Interviewer: The target is a DUF177 domain-containing protein from Helicobacter: MQFEMRKIAFNAPKAFSLEHEGVVLEGEVVRVGAKLFRLEACLKGELMLICDTSGKEFKKSLDESLVLHISDGLWDTQSQSLDFDNLDVIESFNGFIDLSEILRSEVESIKLDYHYAD

The starting binder is a nanobody, numbered sequentially along its chain: DVQLVESGGGLVQPGGSLRLSCAASGRPFSRLTMGWFRQAPGKEREFVVAIGSGGRTKDAVSLEGRFTISRDNAKNTVYLQINSLRPEDTAVYYCASRDRFYDGSVLSPSNYHYWGQGTLVTVSS

Structure prediction before any mutation:
């Protein structure tokens, strides 16, 4: 699932919902600048993980909010003087916001983290 | 909860180099924004450099690029490389973290939710 950046307007959030490996990413994307987009979403579902202390499999319930920023092209933080001083801006060079890749990357990041069973 | 432990501080001569480490535990490291701050005797804690979860960095302009941050997510560790050390770099260096989705400025200590206890760097002849 991808959104074409040129079709996203300042006052018209574009809604989405998609799933990967039992995890749902659901929310909206809105344009907040000429080259900047804000994604607000919830990450919900369950993942099978391995407990780093016991070595046993367990299900991790996910219910998290996330806010991401995506830039159309290079984002130059050194020239920001500014209202916006965030290091976690996703740069896109193809004119699209790739929601499937965002979700896949988030799931992989969770799998690579250190986990304890509850 | 995130636990942060700094190491690598010590006594160095002016013009030397030093590499500090900060080991993180307790929460998903790859989901953290990491920062380094320092506090010299009698002064306020000041921003040095930060690194986002995706590797983008911001450094204090006044430090003239002498401080370089990097991270190793496989080792849950962030590093601070300090080059061309000066006596005014003498301070306690603190590692700090916050959630990558937290929307406050990376320059402000108040926007970091977990802190290490610090490691002392002394620059003298």
């Amino acid at each position: 699932m991808q959104f074409e950046m040129r079709k996203i307007a300042f006052n018209a959030p574009k809604a989405f919902s998609l799933e990967h490996e039992g995890v749902v990413l659901e929310g909206e994307v809105v344009r907040v600048g000429a080259k900047l987009f804000r994604l607000e979403a919830c990450l919900k579902g369950e993942l099978m993980l391995i407990c780093d202390t016991s070595g046993k499999e367990f299900k991790k319930s996910l219910d998290e909010s996330l806010v991401l920023h995506i830039s159309d092209g290079l984002w130059d933080t050194q020239s920001q003087s500014l209202d916006f001083d965030n290091l976690d801006v996703i740069e896109s060079f193809n004119g699209f916001i790739d929601l499937s890749e965002i979700l896949r990357s988030e799931v992989e990041s969770i799998k690579l983290d250190y986990h304890y069973a509850d | 909860d995130v636990q942060l432990v700094e190491s690598g501080g010590g006594l160095v001569q002016p013009g030397g180099s030093l590499r500090l480490s900060c080991a993180a535990s307790g929460r998903p490291f790859s989901r953290l924004t990491m920062g380094w701050f320092r506090q010299a005797p009698g002064k306020e804690r000041e921003f040095v450099v930060a690194i986002g979860s995706g590797g983008r960095t911001k450094d204090a302009v006044s430090l003239e690029g002498r401080f370089t941050i990097s991270r190793d997510n496989a080792k849950n560790t962030v590093y601070l490389q300090i080059n061309s050390l000066r006596p005014e770099d003498t301070a306690v260096y603190y590692c700090a973290s916050r959630d990558r989705f937290y929307d406050g400025s990376v320059l402000s200590p108040s926007n970091y939710h977990y802190w290490g206890q610090g490691t002392l760097v002394t620059v003298s002849s």

Designer: Every structure and effect here is predicted, and none comes from binding measurements.

Interviewer: The first trial is Gly52→Lys/Lys58→Arg/Asp103→Gln/Val106→Asn. Harmful or helpful?

Designer: Harmful, the prediction says. These mutations add positive charge across CDR2 and CDR3, but neither the variant nor the starting design docks convincingly, so contacts offer no explanation. The start remains the baseline, the design to beat.

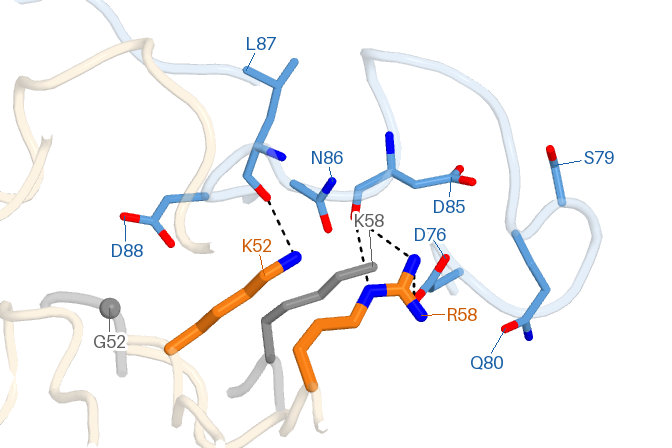
Lys58→Arg/Gly52→Lys near target Asp85, Leu87 and Asp88, with old side chains gray, new ones orange and target residues blue. These views use one predicted model apiece and draw its polar contacts as dashes; the text goes by what most predictions agree on, which may be fewer bonds.

Interviewer: A colleague expects Pro28→Ile/Ser30→Leu/Arg56→Tyr to bind more poorly. Is that so?

Designer: Yes, predicted binding is weaker. Two greasy side chains in CDR1 and a ring in CDR2 still yield no reliable placement, so they are dropped.

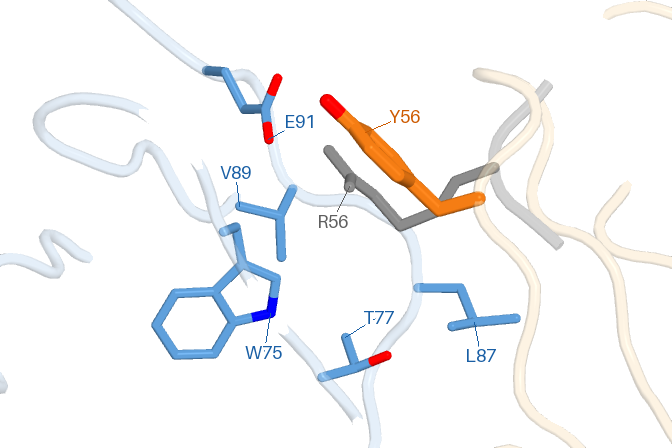
Arg56→Tyr with target Trp75, Leu87 and Glu91.

Interviewer: I'm considering ordering Gly52→Leu alone. Better or worse?

Designer: Worse, as modelled. Leucine adds bulk and restricts the CDR2 backbone, but with the docking still uncertain, I can't say whether either matters.

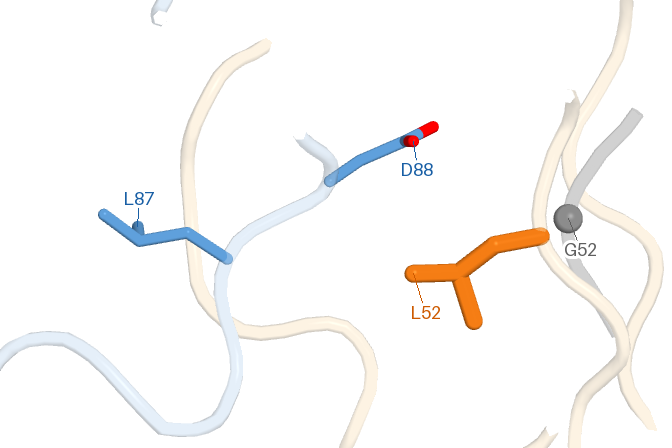
Gly52→Leu near target Leu87 and Asp88, with the old binder laid onto the new pose.

Interviewer: Is Gly54→His/Lys58→Tyr/Ser105→Arg likely to reinforce the interaction?

Designer: No, it likely undermines it. Two rings in CDR2 and an arginine in CDR3 leave the binding position unresolved, and the baseline stays.

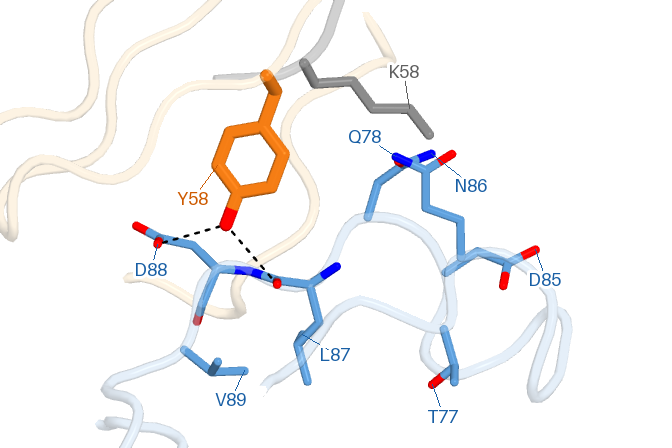
Lys58→Tyr with target Thr77, Gln78 and Leu87.

Interviewer: Does Thr33→Ser/Ser53→Asn/Arg56→Ser/Gly104→Arg help or harm?

Designer: It is predicted to harm. These mostly polar swaps span all three CDRs and give no trustworthy contacts to interpret. We keep the starting design.

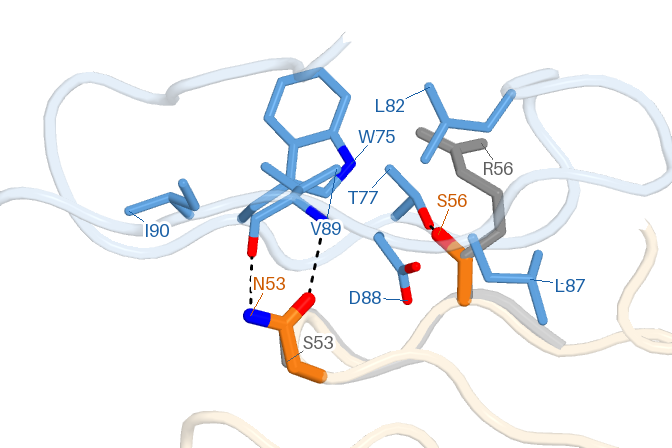
Arg56→Ser/Ser53→Asn near target Trp75, Leu87 and Asp88, with the old binder laid onto the new pose.

Interviewer: My colleague suspects Gly54→Tyr/Arg56→Phe weakens binding. Your opinion?

Designer: No, predicted binding is stronger, and a well-defined complex now appears. In CDR2, Tyr54 lies against the target's Leu68, Asp88 and Ile90 and hydrogen-bonds to its helical Glu106. Phe56 rests on target Trp75, Thr77, Leu87, Val89 and Glu91. Aromatic rings plausibly suit these partly hydrophobic patches, though neither mutation can take the credit alone. This becomes the baseline.

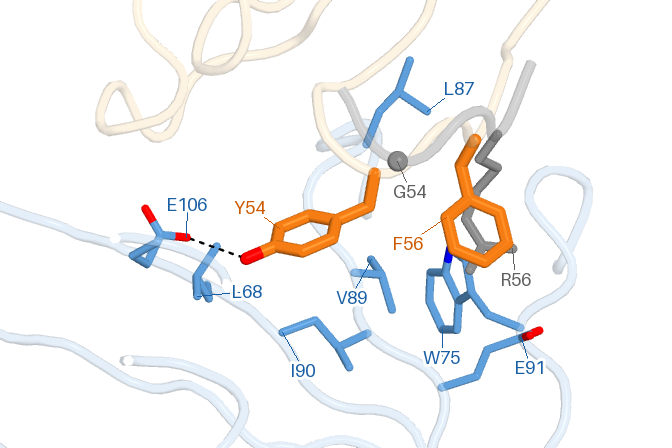
Arg56→Phe/Gly54→Tyr with target Leu68, Trp75, Ile90 and Glu106.

Interviewer: Would Tyr54→Asn be a better or worse one to order?

Designer: Worse by the prediction, and the complex becomes uncertain again. Asparagine can form hydrogen bonds, but it is probably too short and polar to cover target Leu68 and Ile90 while reaching Glu106. Tyrosine stays.

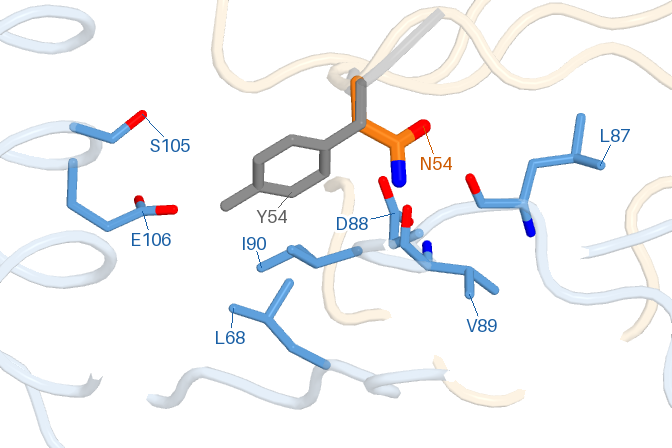
Tyr54→Asn near target Leu68, Ile90 and Glu106, with the variant laid onto the earlier pose.

Interviewer: Should Pro28→Ser/Asp103→Glu/Leu107→Glu reinforce the interaction?

Designer: Yes, it likely does, although the contacts don't explain why. In CDR1, Pro28 lies against target Asp113 and Tyr114, whereas serine only grazes Asp113. In CDR3, Asp103 has a salt bridge to target Arg38, whereas glutamate has no lasting partner, and Leu107's packing on target Asp85 dwindles to a glancing touch.

The binder also loses hydrogen bonds from Thr33 and the Ser53 backbone to target Asp88, and from the Thr57 backbone to target Thr77. Still, all three mutations carry forward.

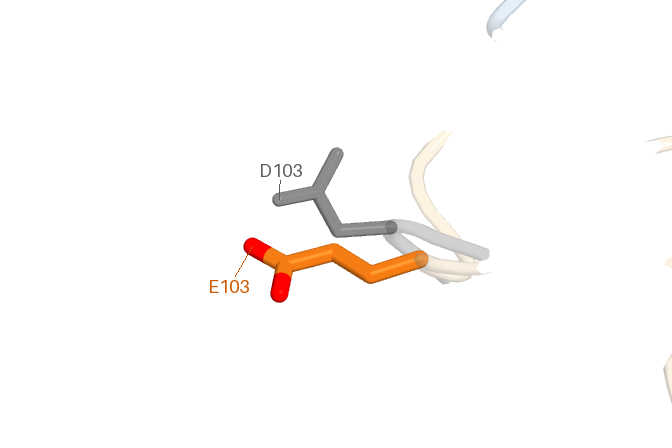
Asp103→Glu, with the old binder laid onto the new pose and no target residue close enough to draw.

Interviewer: And Phe29→Leu/Phe56→Lys/Val106→Lys/Ser110→Lys, harmful or helpful?

Designer: Helpful, in the prediction. Lys56 gives up the ring's contacts with target Trp75 and Val89, but keeps Leu87, adds Asn86 and forms a salt bridge with Glu91. The binder's Lys106, in CDR3, lies against target Asp85 and Leu87 as valine did. Its Leu29 loses a faint touch on target Asp113, and its position 110 has no stable contact either way. Meanwhile, binder Ser28 settles against target Leu112 and Asp113.

Extra positive charge may suit this acidic surface, but the four effects can't be separated. Together they form the new baseline.

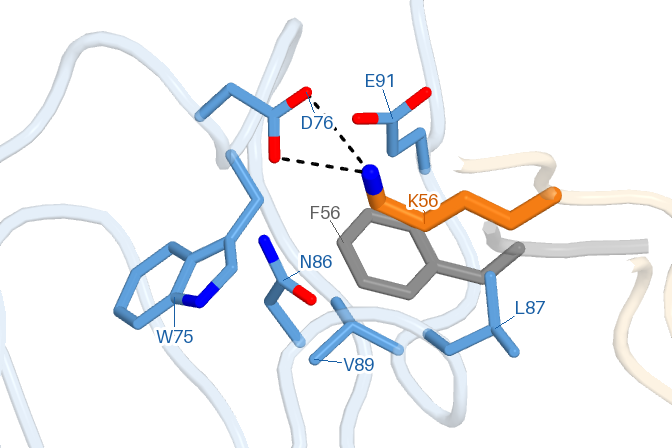
Phe56→Lys with target Trp75, Asn86, Leu87 and Glu91.

Interviewer: Is my colleague right to expect poorer binding from Ser28→Tyr?

Designer: Yes, much poorer, as computed. Tyrosine keeps serine's packing on target Leu112 and Asp113 and its backbone hydrogen bond to Asp113. But nearby binder Ser30 loses both its packing on target Ser109 and its hydrogen bond to that residue's backbone. I infer that the ring nudges CDR1 out of place, so serine stays.

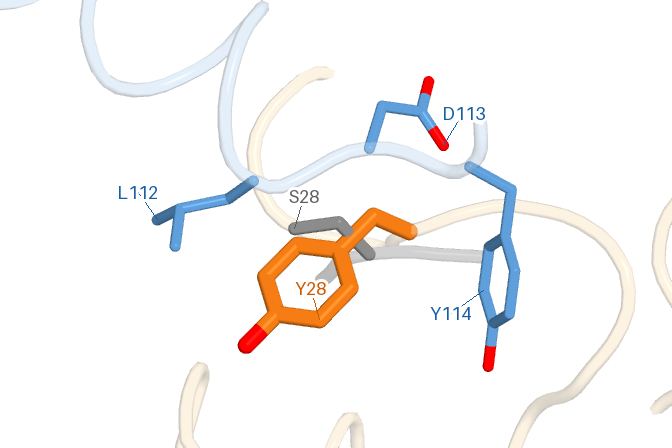
Ser28→Tyr with target Leu112, Asp113 and Tyr114.

Interviewer: If I order Ser30→Gly/Tyr54→Phe, should I expect better or worse binding?

Designer: Expect far worse. Each mutation removes a hydroxyl. Gly30 loses the hydrogen bond to the target's Ser109 backbone and hardly reaches that residue. Phe54 still covers target Leu68 and Ile90 and adds Asp88, but cannot hydrogen-bond to Glu106. Binder Phe101 also loses contact with target Leu68. Either hydroxyl, or both, may matter, and the baseline keeps them.

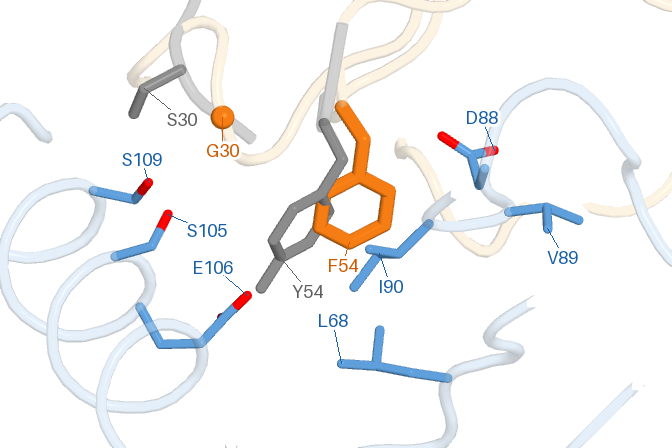
Tyr54→Phe/Ser30→Gly with target Leu68, Ile90, Glu106 and Ser109.

Interviewer: Is Ser28→Leu/Ser30→His/Lys56→Asn/Lys106→Tyr likely to strengthen the interaction?

Designer: No, it likely weakens it greatly. Leu28 keeps serine's contacts, and Tyr106 adds target Asn86 to lysine's. However, His30 touches target Ser109 without the hydrogen bond, and Asn56 trades the Glu91 salt bridge for hydrogen bonds to the target backbone at Leu87 and Val89. The lost bonds and two lost positive charges are all plausible causes. None of these carries forward.

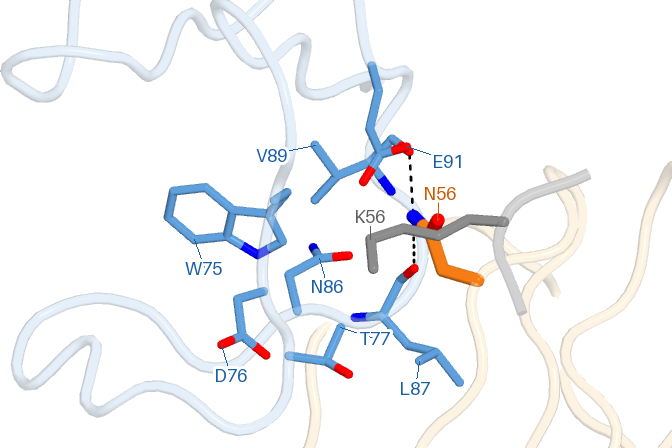
Lys56→Asn with target Leu87, Val89 and Glu91.

Interviewer: Is Arg31→Glu helpful or harmful?

Designer: Very harmful, by the prediction. Arg31, in CDR1, forms a salt bridge with target Glu64 and lies along Ser109 and Ile110 on the helix. With glutamate, no dependable complex emerges, probably because a shorter, negative side chain replaces attraction with repulsion. Arginine stays.

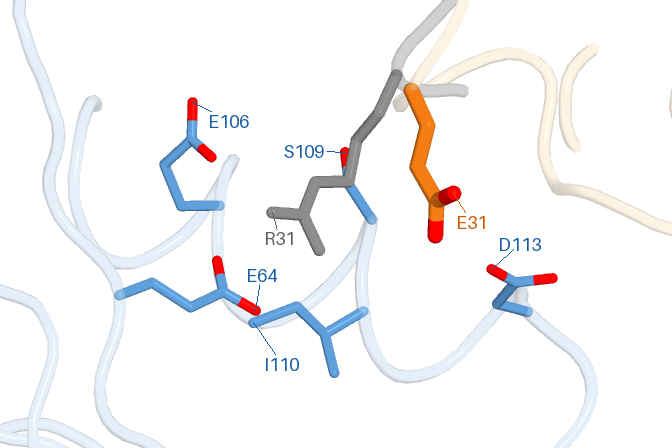
Arg31→Glu near target Glu64, Ser109 and Ile110, with the variant laid onto the earlier pose.

Interviewer: My colleague thinks Ser30→Leu alone binds more poorly. Do you agree?

Designer: Yes, predicted binding falls sharply. Leucine touches target Ser109 and Leu112 but cannot make serine's hydrogen bond, and binder Ser28 loses contact with Leu112. There are gains: binder Arg27 forms a salt bridge with target Asp113, while Arg31 packs on Asp113 and hydrogen-bonds to Ser109. Evidently they don't compensate. Glycine, histidine and leucine all lose the same bond, which suggests the retained serine's hydroxyl helps seat the loop.

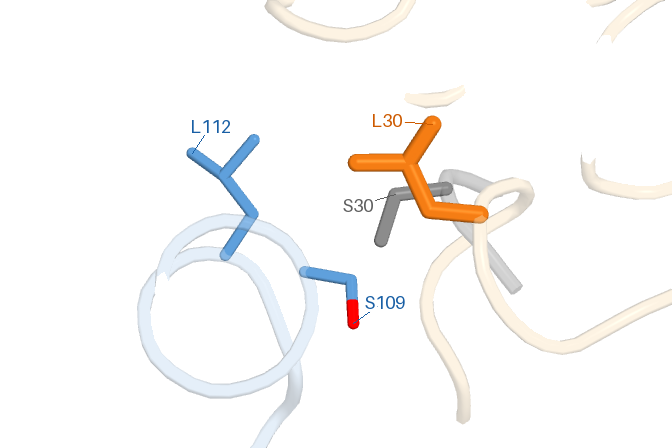
Ser30→Leu with target Ser109 and Leu112.

Interviewer: What about ordering Gly26→Ile/Arg31→Ser/Tyr54→Phe/Gly104→Thr? Better or worse?

Designer: Far worse, as modelled, with no reliable docking. The binder's Gly26 and Gly104 only brush target Tyr114 and Asp85, respectively. The other two mutations remove the groups that bond to target Glu64 and Glu106. Those are the likelier causes, though replacing glycines could also strain the loops. The baseline holds.

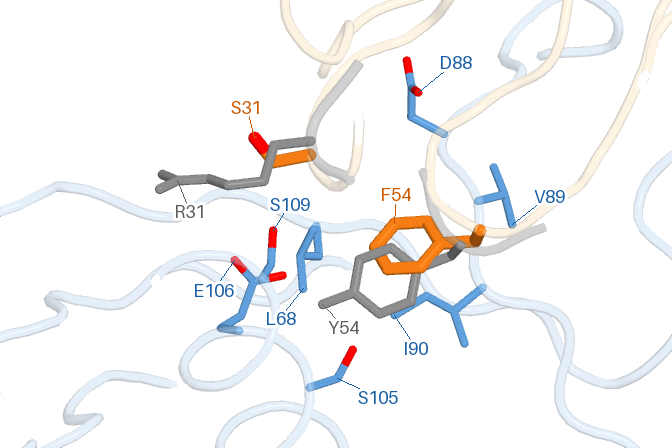
Tyr54→Phe/Arg31→Ser with target Leu68, Ile90, Glu106 and Ser109.

Interviewer: Would Thr33→Asn/Ile51→Tyr/Gly52→Tyr/Ser105→Leu reinforce the interaction?

Designer: No, it likely undermines it badly, and the binder's placement becomes unclear. All four original residues make only light contact around target Asp85, Leu87 and Asp88. Two rings and a leucine may crowd that loop, but no single mutation can be blamed. The set is discarded.

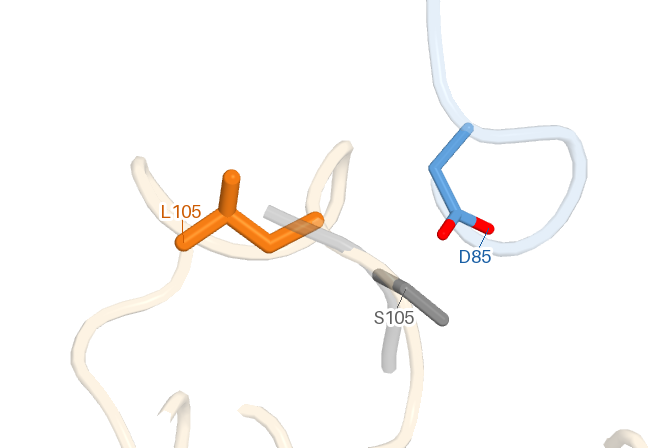
Ser105→Leu near target Asp85, with the variant laid onto the earlier pose.

Interviewer: And Thr33→Asn by itself, harmful or helpful?

Designer: Helpful, the prediction says. Threonine, in CDR1, only skims target Leu87 and Asp88. Asparagine hydrogen-bonds to both Asp85 and Asp88 and rests on Leu87, which binder Ala50 now contacts too. Its amide reaches farther than threonine's hydroxyl and can donate two hydrogen bonds, which probably suits the paired aspartates. The previous trial's companions apparently masked this benefit. It joins the baseline.

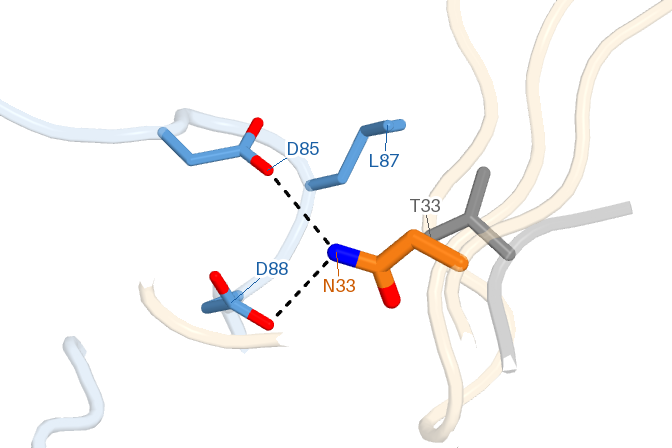
Thr33→Asn with target Asp85, Leu87 and Asp88.

Interviewer: My colleague expects weaker binding from Ser28→Asp/Arg100→Gly. Is that right?

Designer: Yes, it is predicted to be far weaker, with no convincing complex. Ser28 sits against target Leu112 and Asp113, where another aspartate could be repelled. Glycine removes the salt bridge from CDR3's Arg100 to target Glu106. Either could be responsible, and both are dropped.

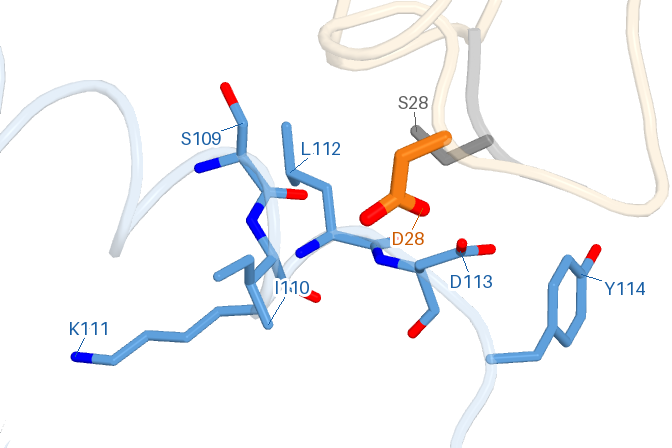
Ser28→Asp near target Leu112 and Asp113, with the variant laid onto the earlier pose.

Interviewer: Which design comes out best overall?

Designer: The baseline that gains Asn33. It has a confidently modelled interface and is predicted to bind far better than the start. It carries Pro28→Ser/Phe29→Leu/Thr33→Asn/Gly54→Tyr/Arg56→Lys/Asp103→Glu/Val106→Lys/Leu107→Glu/Ser110→Lys.

Its sequence is: DVQLVESGGGLVQPGGSLRLSCAASGRSLSRLNMGWFRQAPGKEREFVVAIGSYGKTKDAVSLEGRFTISRDNAKNTVYLQINSLRPEDTAVYYCASRDRFYEGSKESPKNYHYWGQGTLVTVSS

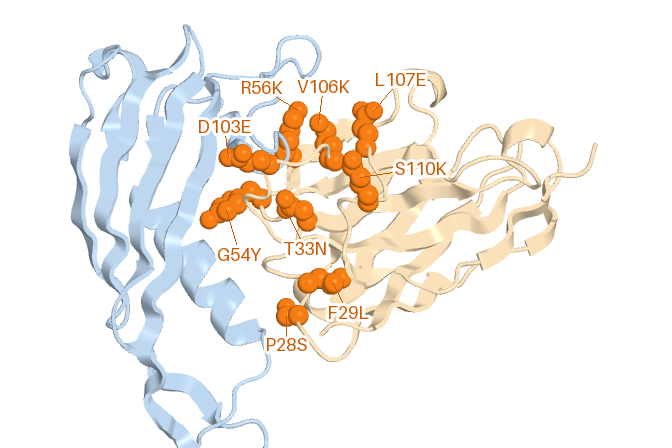
The whole final complex, with the target pale blue, the binder pale orange and side chains that differ from the start as orange spheres.

Interviewer: So what does this target want from a binder?

Designer: The predictions favor positive side chains facing its acids: binder Arg31 at target Glu64, Lys56 at Glu91, Arg98 at Asp85 and Arg100 at Glu106. They favor aromatics over its hydrophobic strand residues. Binder Tyr54 covers Leu68 and Ile90 while hydrogen-bonding to Glu106, and binder Phe101 covers Leu66, Val67 and Leu68, with a backbone hydrogen bond to Asp88.

Compact polar residues complete the fit: binder Ser28 beside target Leu112 and Asp113, Ser30 bonding to the Ser109 backbone, and Asn33 bridging Asp85 and Asp88. Target Leu87 is a shared resting point for binder Asn33, Ala50, Lys56 and Lys106.

The predictions argue against bulk at binder positions 28 and 30, an acid at 31, and losing the ring at 54. Less certainly, since these come only in combinations, they disfavor an acid at 28, losing the Tyr54 hydroxyl or Arg100, and large rings at 51 and 52.